# Mutations in a minibinder against a Sphingobium KfrA N-terminal DNA-binding domain-containing protein

Target sequence: MTPVMLARLCAASDFVLDEIRKATPAEEIIAALVADHRATFRRGDPTVLRVAGVSASCTHDAGSYLLDRWRANAVNKIVMEKANG

Starting minibinder: RKYLVIVEPLGQGRFEPNINEIDKDGKLTVASEDLKEKLRKALEAQGVDSKTVADPKKVEAAIREVLGGSAIPIKTPEKEKLGLPDDAKTYLVN

The two are predicted to dock like this:
């Protein structure tokens, strides 16, 4: 992944963690990701959230569960890029 | 087998575990979802939540149960290099 994309992923990951810890409603976090972090969000079966090259999906609960999954995937990717890179 | 284990508090009593496998060349790959869920369950059985993630005794016991190795905590400079916040409890497991 490029340095620019990694920087965008780190920024989105930090934003999501800060908002989760503030107990911001999940729909507000997702809307902010779409508006400010170039995310795509598609409701469906599955529902998919993609931000900075990292995605998560769910068949239920498109809220906090989906954000938690996305953030976990983002952390794994960031750690791998920084450790392997 | 070597692992990098991350247990991060999310607030509201929640936490998130992540596991990376480390190969002989020191390269990280994401561990299976099955292994991650086993660790989550072991952490929950120890009573880990966003407050007790700071209690290394509970986290280390869960790591030992699931991964079988000694957990060595990683300190702040190394965590920052990996992009991890200070309160993400991070362990090297052998």

All structures and effects on binding were computed from models of the interface; none was measured.

## E8Y

Binder E8 rested against target L17 and formed a salt bridge with target R71. Mutation to tyrosine greatly reduced predicted binding. Y8 lay against target A72 and V75, and the binder moved, losing hydrogen bonds to target R21 and a salt bridge to target D68. The bulky ring probably could not fit the original arrangement. The starting design remained the baseline.

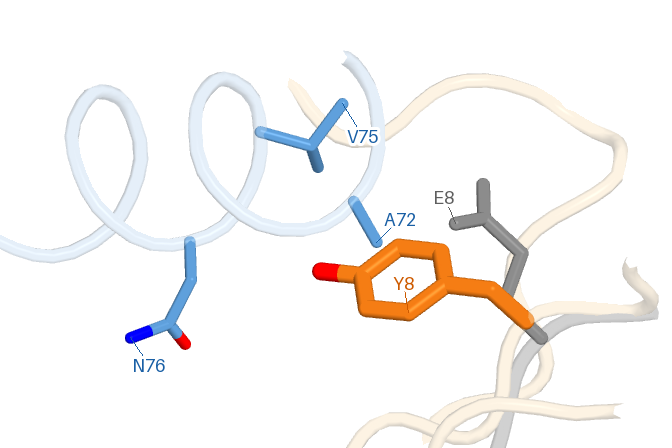
E8Y near target A72, V75 and N76, with the old binder superposed on the new pose (old side chain gray, new orange, target residues blue). The close-ups each come from a single predicted structure, whose polar contacts are dashed; the text goes by what most predictions agree on, which may be fewer bonds.

## N20F

Binder N20 only grazed target N76, V79 and M80. With phenylalanine there, predicted affinity increased, and this design became the baseline. F20 sat firmly against the same residues, probably covering a largely hydrophobic patch that the small, polar asparagine had left exposed.

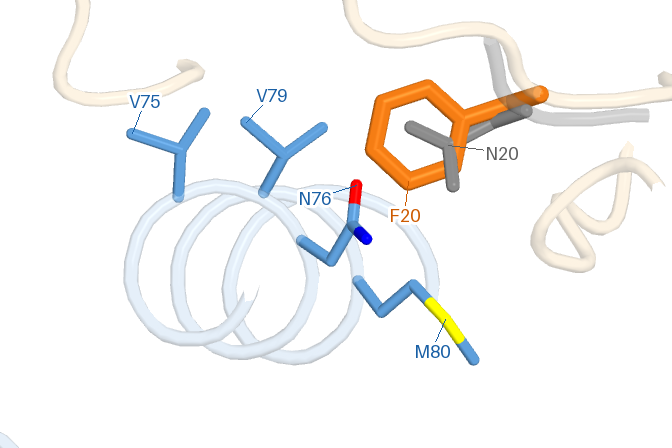
N20F with target V75, N76, V79 and M80.

## T90V

Binder T90 had no stable contact with the target. Valine left predicted binding essentially unchanged and was not retained. V90 was likewise outside the interface. The salt bridge from binder E16 to target R69 disappeared, suggesting that it was dispensable.

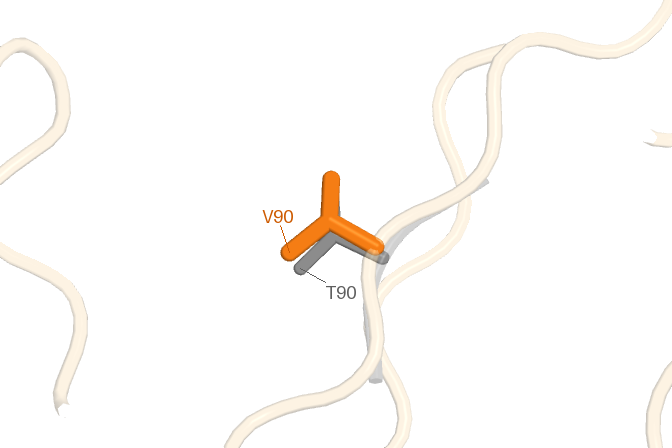
T90V, with no target residue close enough to be drawn.

## L82F and N94Q

Binder L82 lay against target V79 and A83, while binder N94 made no lasting contact. The double mutant was about equal to the baseline in predicted affinity and was set aside. F82 additionally reached target K82, but binder L84 lost target V79, so gains and losses may have canceled. Q94 stayed clear of the target.

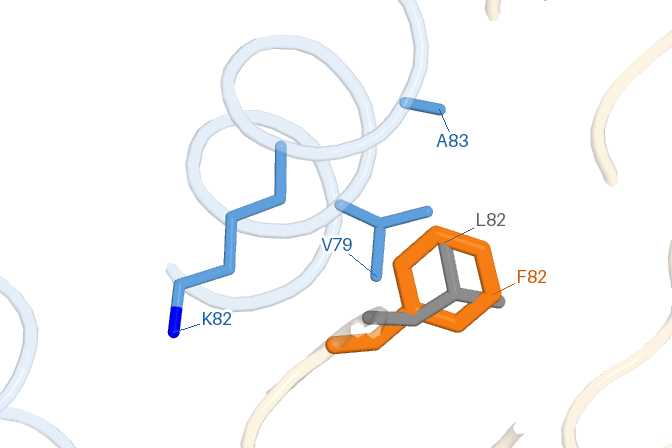
L82F with target V79, K82 and A83.

## E16D and L84M

Binder E16 paired with target R69 and touched target A72; binder L84 contacted target V79. This design was a poorer predicted binder. The shorter D16 lost the salt bridge and scarcely reached A72, while M84 switched to target V75. Either mutation could have been responsible.

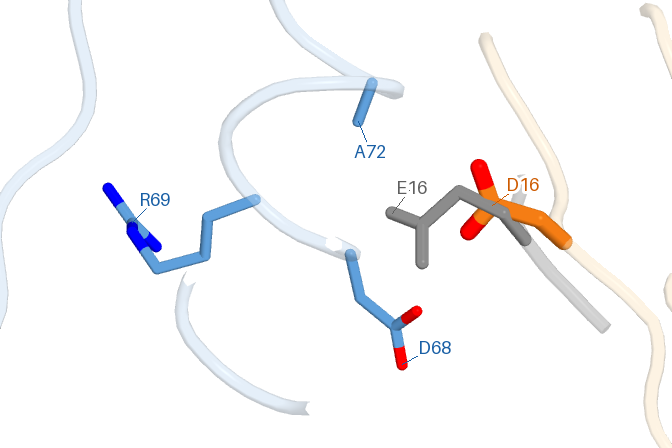
E16D with target D68, R69 and A72.

## E8Q and P9N

Binder E8 engaged target L17 and R71, and the backbone of binder P9 hydrogen-bonded to target R21. The calculation showed no clear preference, so the baseline stood. Q8 replaced the salt bridge with a hydrogen bond to R71, and N9 kept the backbone bond. A polar partner for R71 apparently sufficed, even without a charge.

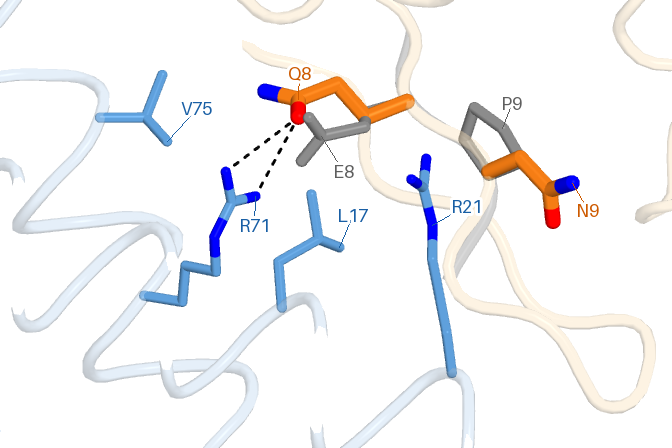
E8Q and P9N with target L17, R21, R71 and V75.

## G11L and E16F

Binder G11 lightly touched target R21, and binder E16 contacted target R69 and A72. Predicted affinity decreased sharply. L11 reached target I20, S64, L67 and D68, and F16 lay against R69 and A72, but binder P9 and Q12 lost their hydrogen bonds to R21. The added bulk may have displaced this part of the binder.

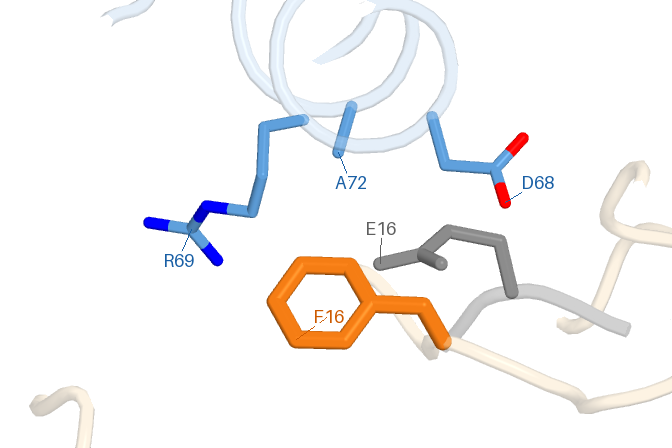
E16F with target D68, R69 and A72.

## E16F and L28I

E16F again replaced the binder's partner for target R69, now alongside a mutation of binder L28, which touched target A83 and bonded to target N84 through its backbone. The pair was strongly disfavored by the calculation. I28 kept those contacts, and F16 retained only target A72. Both designs containing F16 fared badly, casting suspicion on it, but neither isolated it.

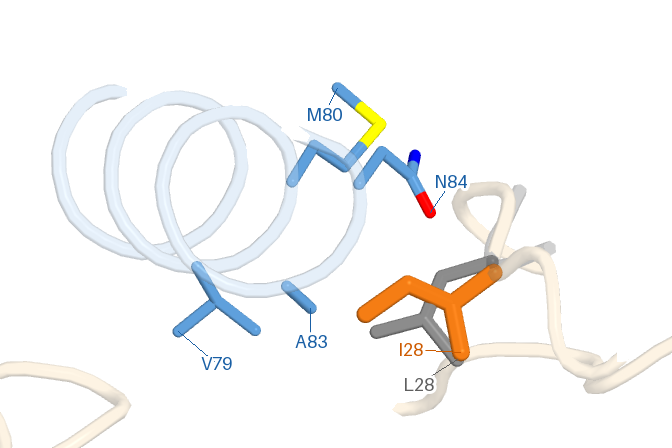
L28I with target V79, M80, A83 and N84.

## Q12L and L28N

Binder Q12 hydrogen-bonded to the backbone of target R21 and touched target A23; binder L28 contacted target A83 and N84. The result was a much poorer predicted binder. L12, lacking a polar side chain, lost the hydrogen bond, while N28 kept the backbone bond to N84 but lost A83. Both losses plausibly contributed.

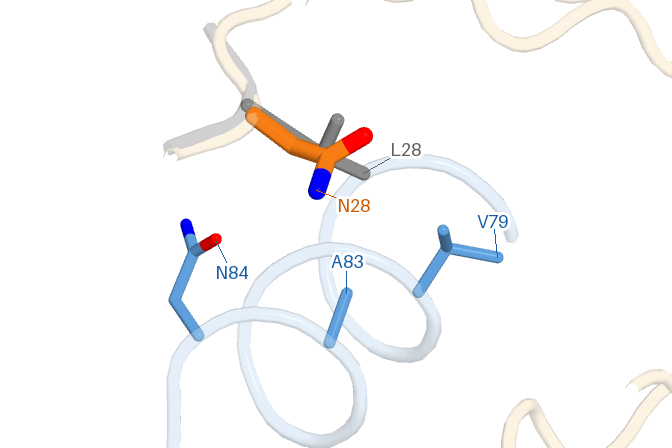
L28N with target V79, A83 and N84.

## L10M and K36G

Binder L10 skimmed target L17, I20, R21 and D68, and binder K36 sat near the like-charged target R69. Predicted binding was effectively unchanged, and neither mutation was kept. M10 settled against L17 and I20, and G36 removed the like-charge pairing, but these apparent gains brought no net benefit.

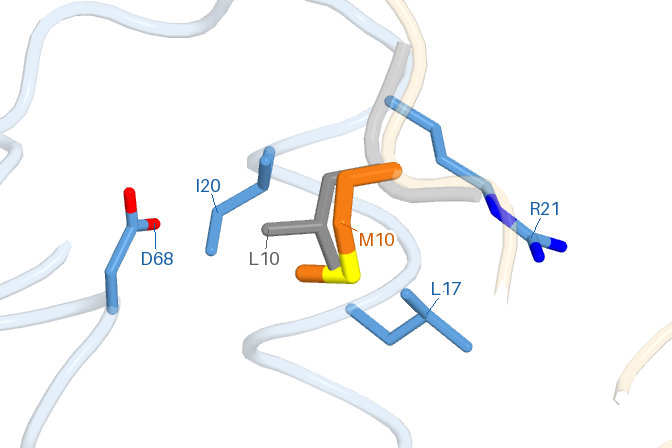
L10M with target L17, I20, R21 and D68.

## E8L and V30I

Binder E8 formed the salt bridge to target R71, and binder V30 lay against target N76 and M80. Together, the mutations reduced predicted binding. L8 touched R71 and target A72 without a polar bond, and I30 only brushed M80. Binder P9 and Q12 let go of target R21, as with E8Y, suggesting that position 8 contributed.

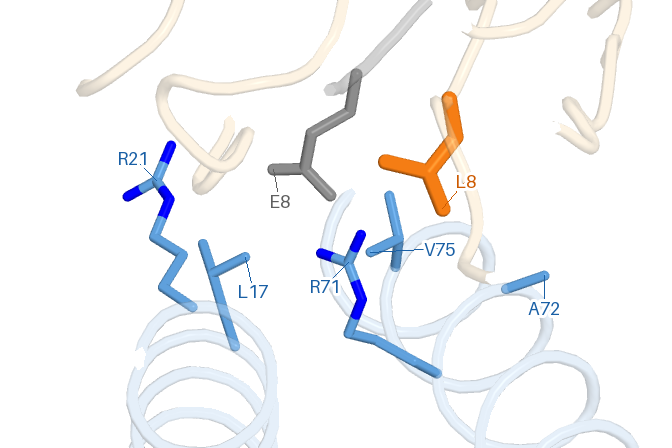
E8L with target L17, R21, R71, A72 and V75.

## E8F and R14E

Binder E8 and R14 formed salt bridges with target R71 and D68, respectively. Predicted affinity fell steeply when both were replaced. The binder repositioned, with F8 against target R71, A72 and V75, and E14 hardly touching target Y65. Both salt bridges and the hydrogen bonds to target R21 were lost, and D68 may have repelled the new glutamate.

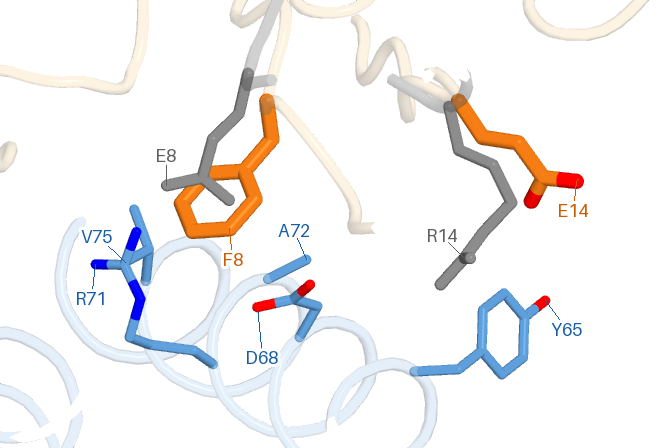
E8F and R14E near target Y65, D68, R71, A72 and V75, with the old binder superposed on the new pose.

## E16K

Binder E16 paired with target R69 and rested against target A72. The charge reversal was disfavored by the calculation. K16 made only marginal contact with A72. Since the salt bridge had vanished harmlessly in other designs, placing a positive charge near R69 was a likelier cause than losing the bridge.

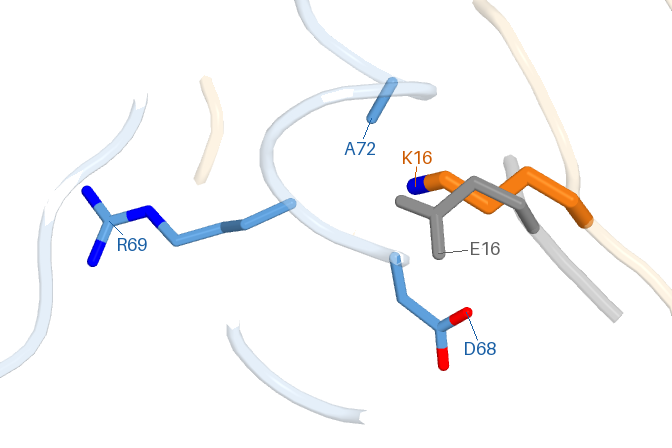
E16K with target D68, R69 and A72.

## N18F and E37A

Binder N18 touched target V75 and hydrogen-bonded to target N76 and the A72 backbone; binder E37 had no persistent contact. Predicted binding improved, and both mutations entered the baseline alongside N20F. F18 traded the hydrogen bonds for nonpolar contact with A72 and V75. Elsewhere, binder K79, E80 and P85 engaged target D14, K82 and L17, respectively, while binder E16 disengaged. A37 remained outside the interface, making F18 the likelier contributor, although it was not introduced alone.

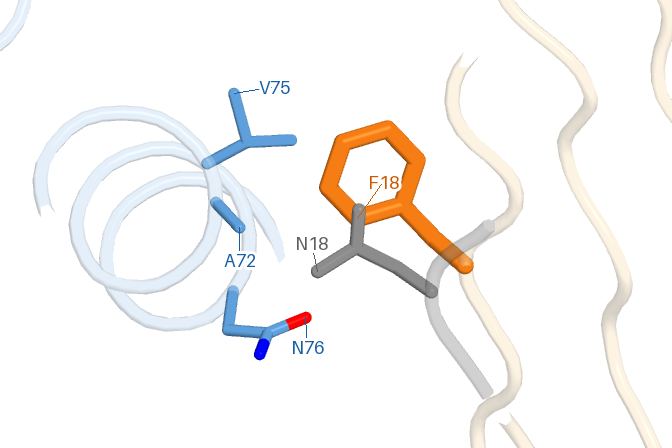
N18F with target A72, V75 and N76.

## L28A and K79E

Binder L28 contacted target A83 and N84, and binder K79 formed a salt bridge with target D14. Predicted affinity decreased relative to the new baseline. A28 preserved the backbone bond to N84 but no longer reached A83, and E79 lost D14. The smaller side chain, the reversed charge or both could explain the decline.

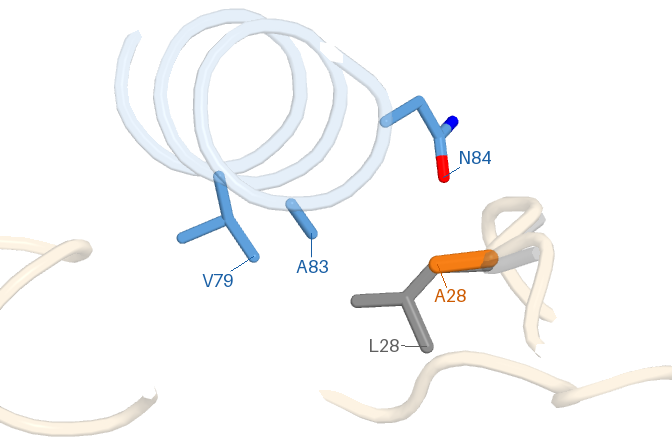
L28A with target V79, A83 and N84.

## F18V

Binder F18 covered target A72 and V75. Valine made the design a far poorer predicted binder. V18 reached only V75, and the contacts of binder K79, E80 and P85 disappeared. This single mutation suggested that hydrophobicity alone was insufficient and that the ring's size or shape mattered.

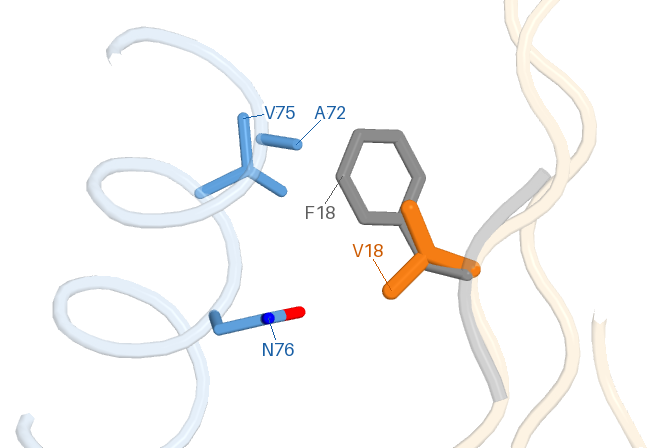
F18V with target A72, V75 and N76.

## V30M and D87N

Binder V30 touched target N76 and M80, and binder D87 formed a salt bridge with target R21. The calculation disfavored this combination. M30 kept the same partners, whereas N87 offered R21 only a neutral hydrogen bond. The weaker pairing may have mattered, as may the return of binder K36 and R40 to the vicinity of target R69.

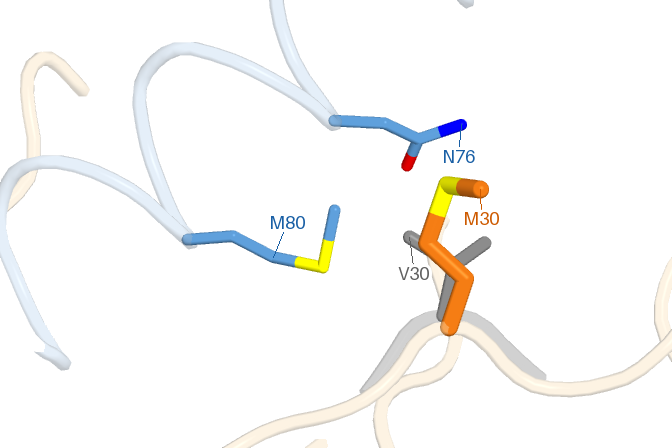
V30M with target N76 and M80.

## E8F and F20L

Binder E8 engaged target L17 and R71, while binder F20 spanned target N76, V79 and M80. Predicted binding was severely reduced. The binder slid to a different position, with F8 against target A72 and V75, and L20 retaining only M80. The shift echoed earlier aromatic residues at position 8, so the cost of F20L itself remained uncertain.

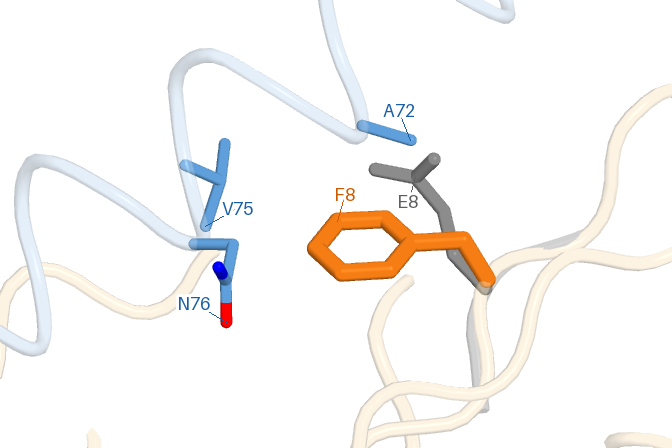
E8F near target A72, V75 and N76, with the old binder superposed on the new pose.

## R14T and L28N

Binder R14 paired with target D68, and binder L28 contacted target A83 and N84. Predicted affinity dropped. T14 made no stable contact, and N28 moved to target N76 and M80 as the binder shifted, taking binder F20 off target V79 and M80. Removing anchors at both ends of the site probably allowed the rearrangement.

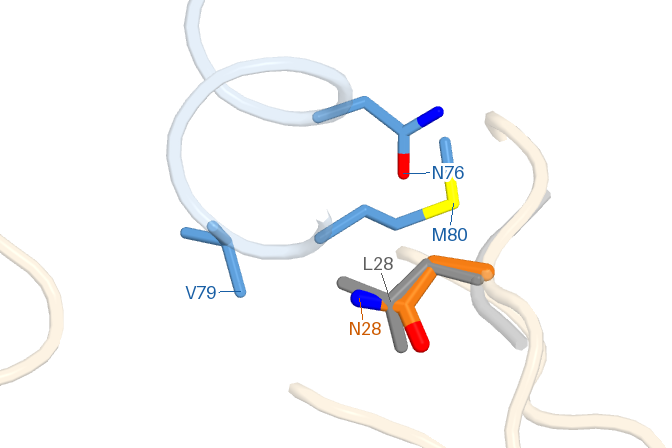
L28N near target N76, V79 and M80, with the old binder superposed on the new pose.

## Final design and target preferences

The best design carried N18F, N20F and E37A. Its predicted binding was greatly improved over the start, and its interface was modeled with confidence.

Final sequence: RKYLVIVEPLGQGRFEPFIFEIDKDGKLTVASEDLKAKLRKALEAQGVDSKTVADPKKVEAAIREVLGGSAIPIKTPEKEKLGLPDDAKTYLVN

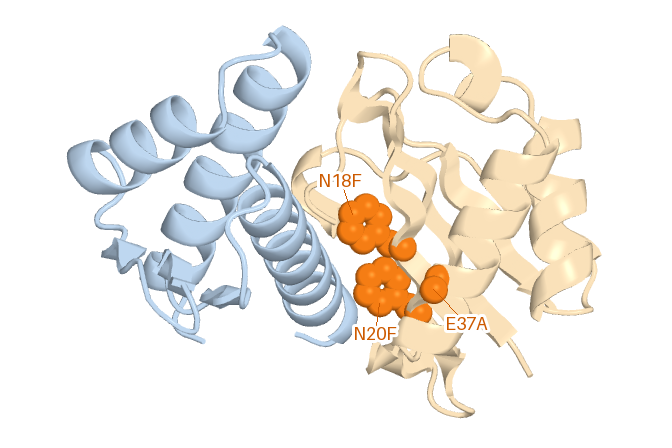
The final complex, with the target pale blue, the binder pale orange and side chains that differ from the start as orange spheres.

The predictions favored large aromatic side chains at binder positions 18 and 20, covering the helical target surface of A72, V75, N76, V79 and M80. Beside them, binder V30 contacted target N76 and M80, and binder L28 contacted target A83. Every design that altered V30 or L28 was disfavored, though each also carried another mutation.

Around this core, the calculations favored polar partners: glutamate, or apparently glutamine, at binder position 8 for target R71, and binder Q12 for the target R21 backbone. They also supported keeping binder R14, K79 and D87 opposite target D68, D14 and R21, respectively, on evidence from paired mutations only.

The predictions argued against aromatic or other hydrophobic residues at binder position 8, lysine and possibly phenylalanine at 16, and shrinking 18 to valine. New contacts did not improve predicted binding when they came at the expense of the hydrogen bonds to target R21.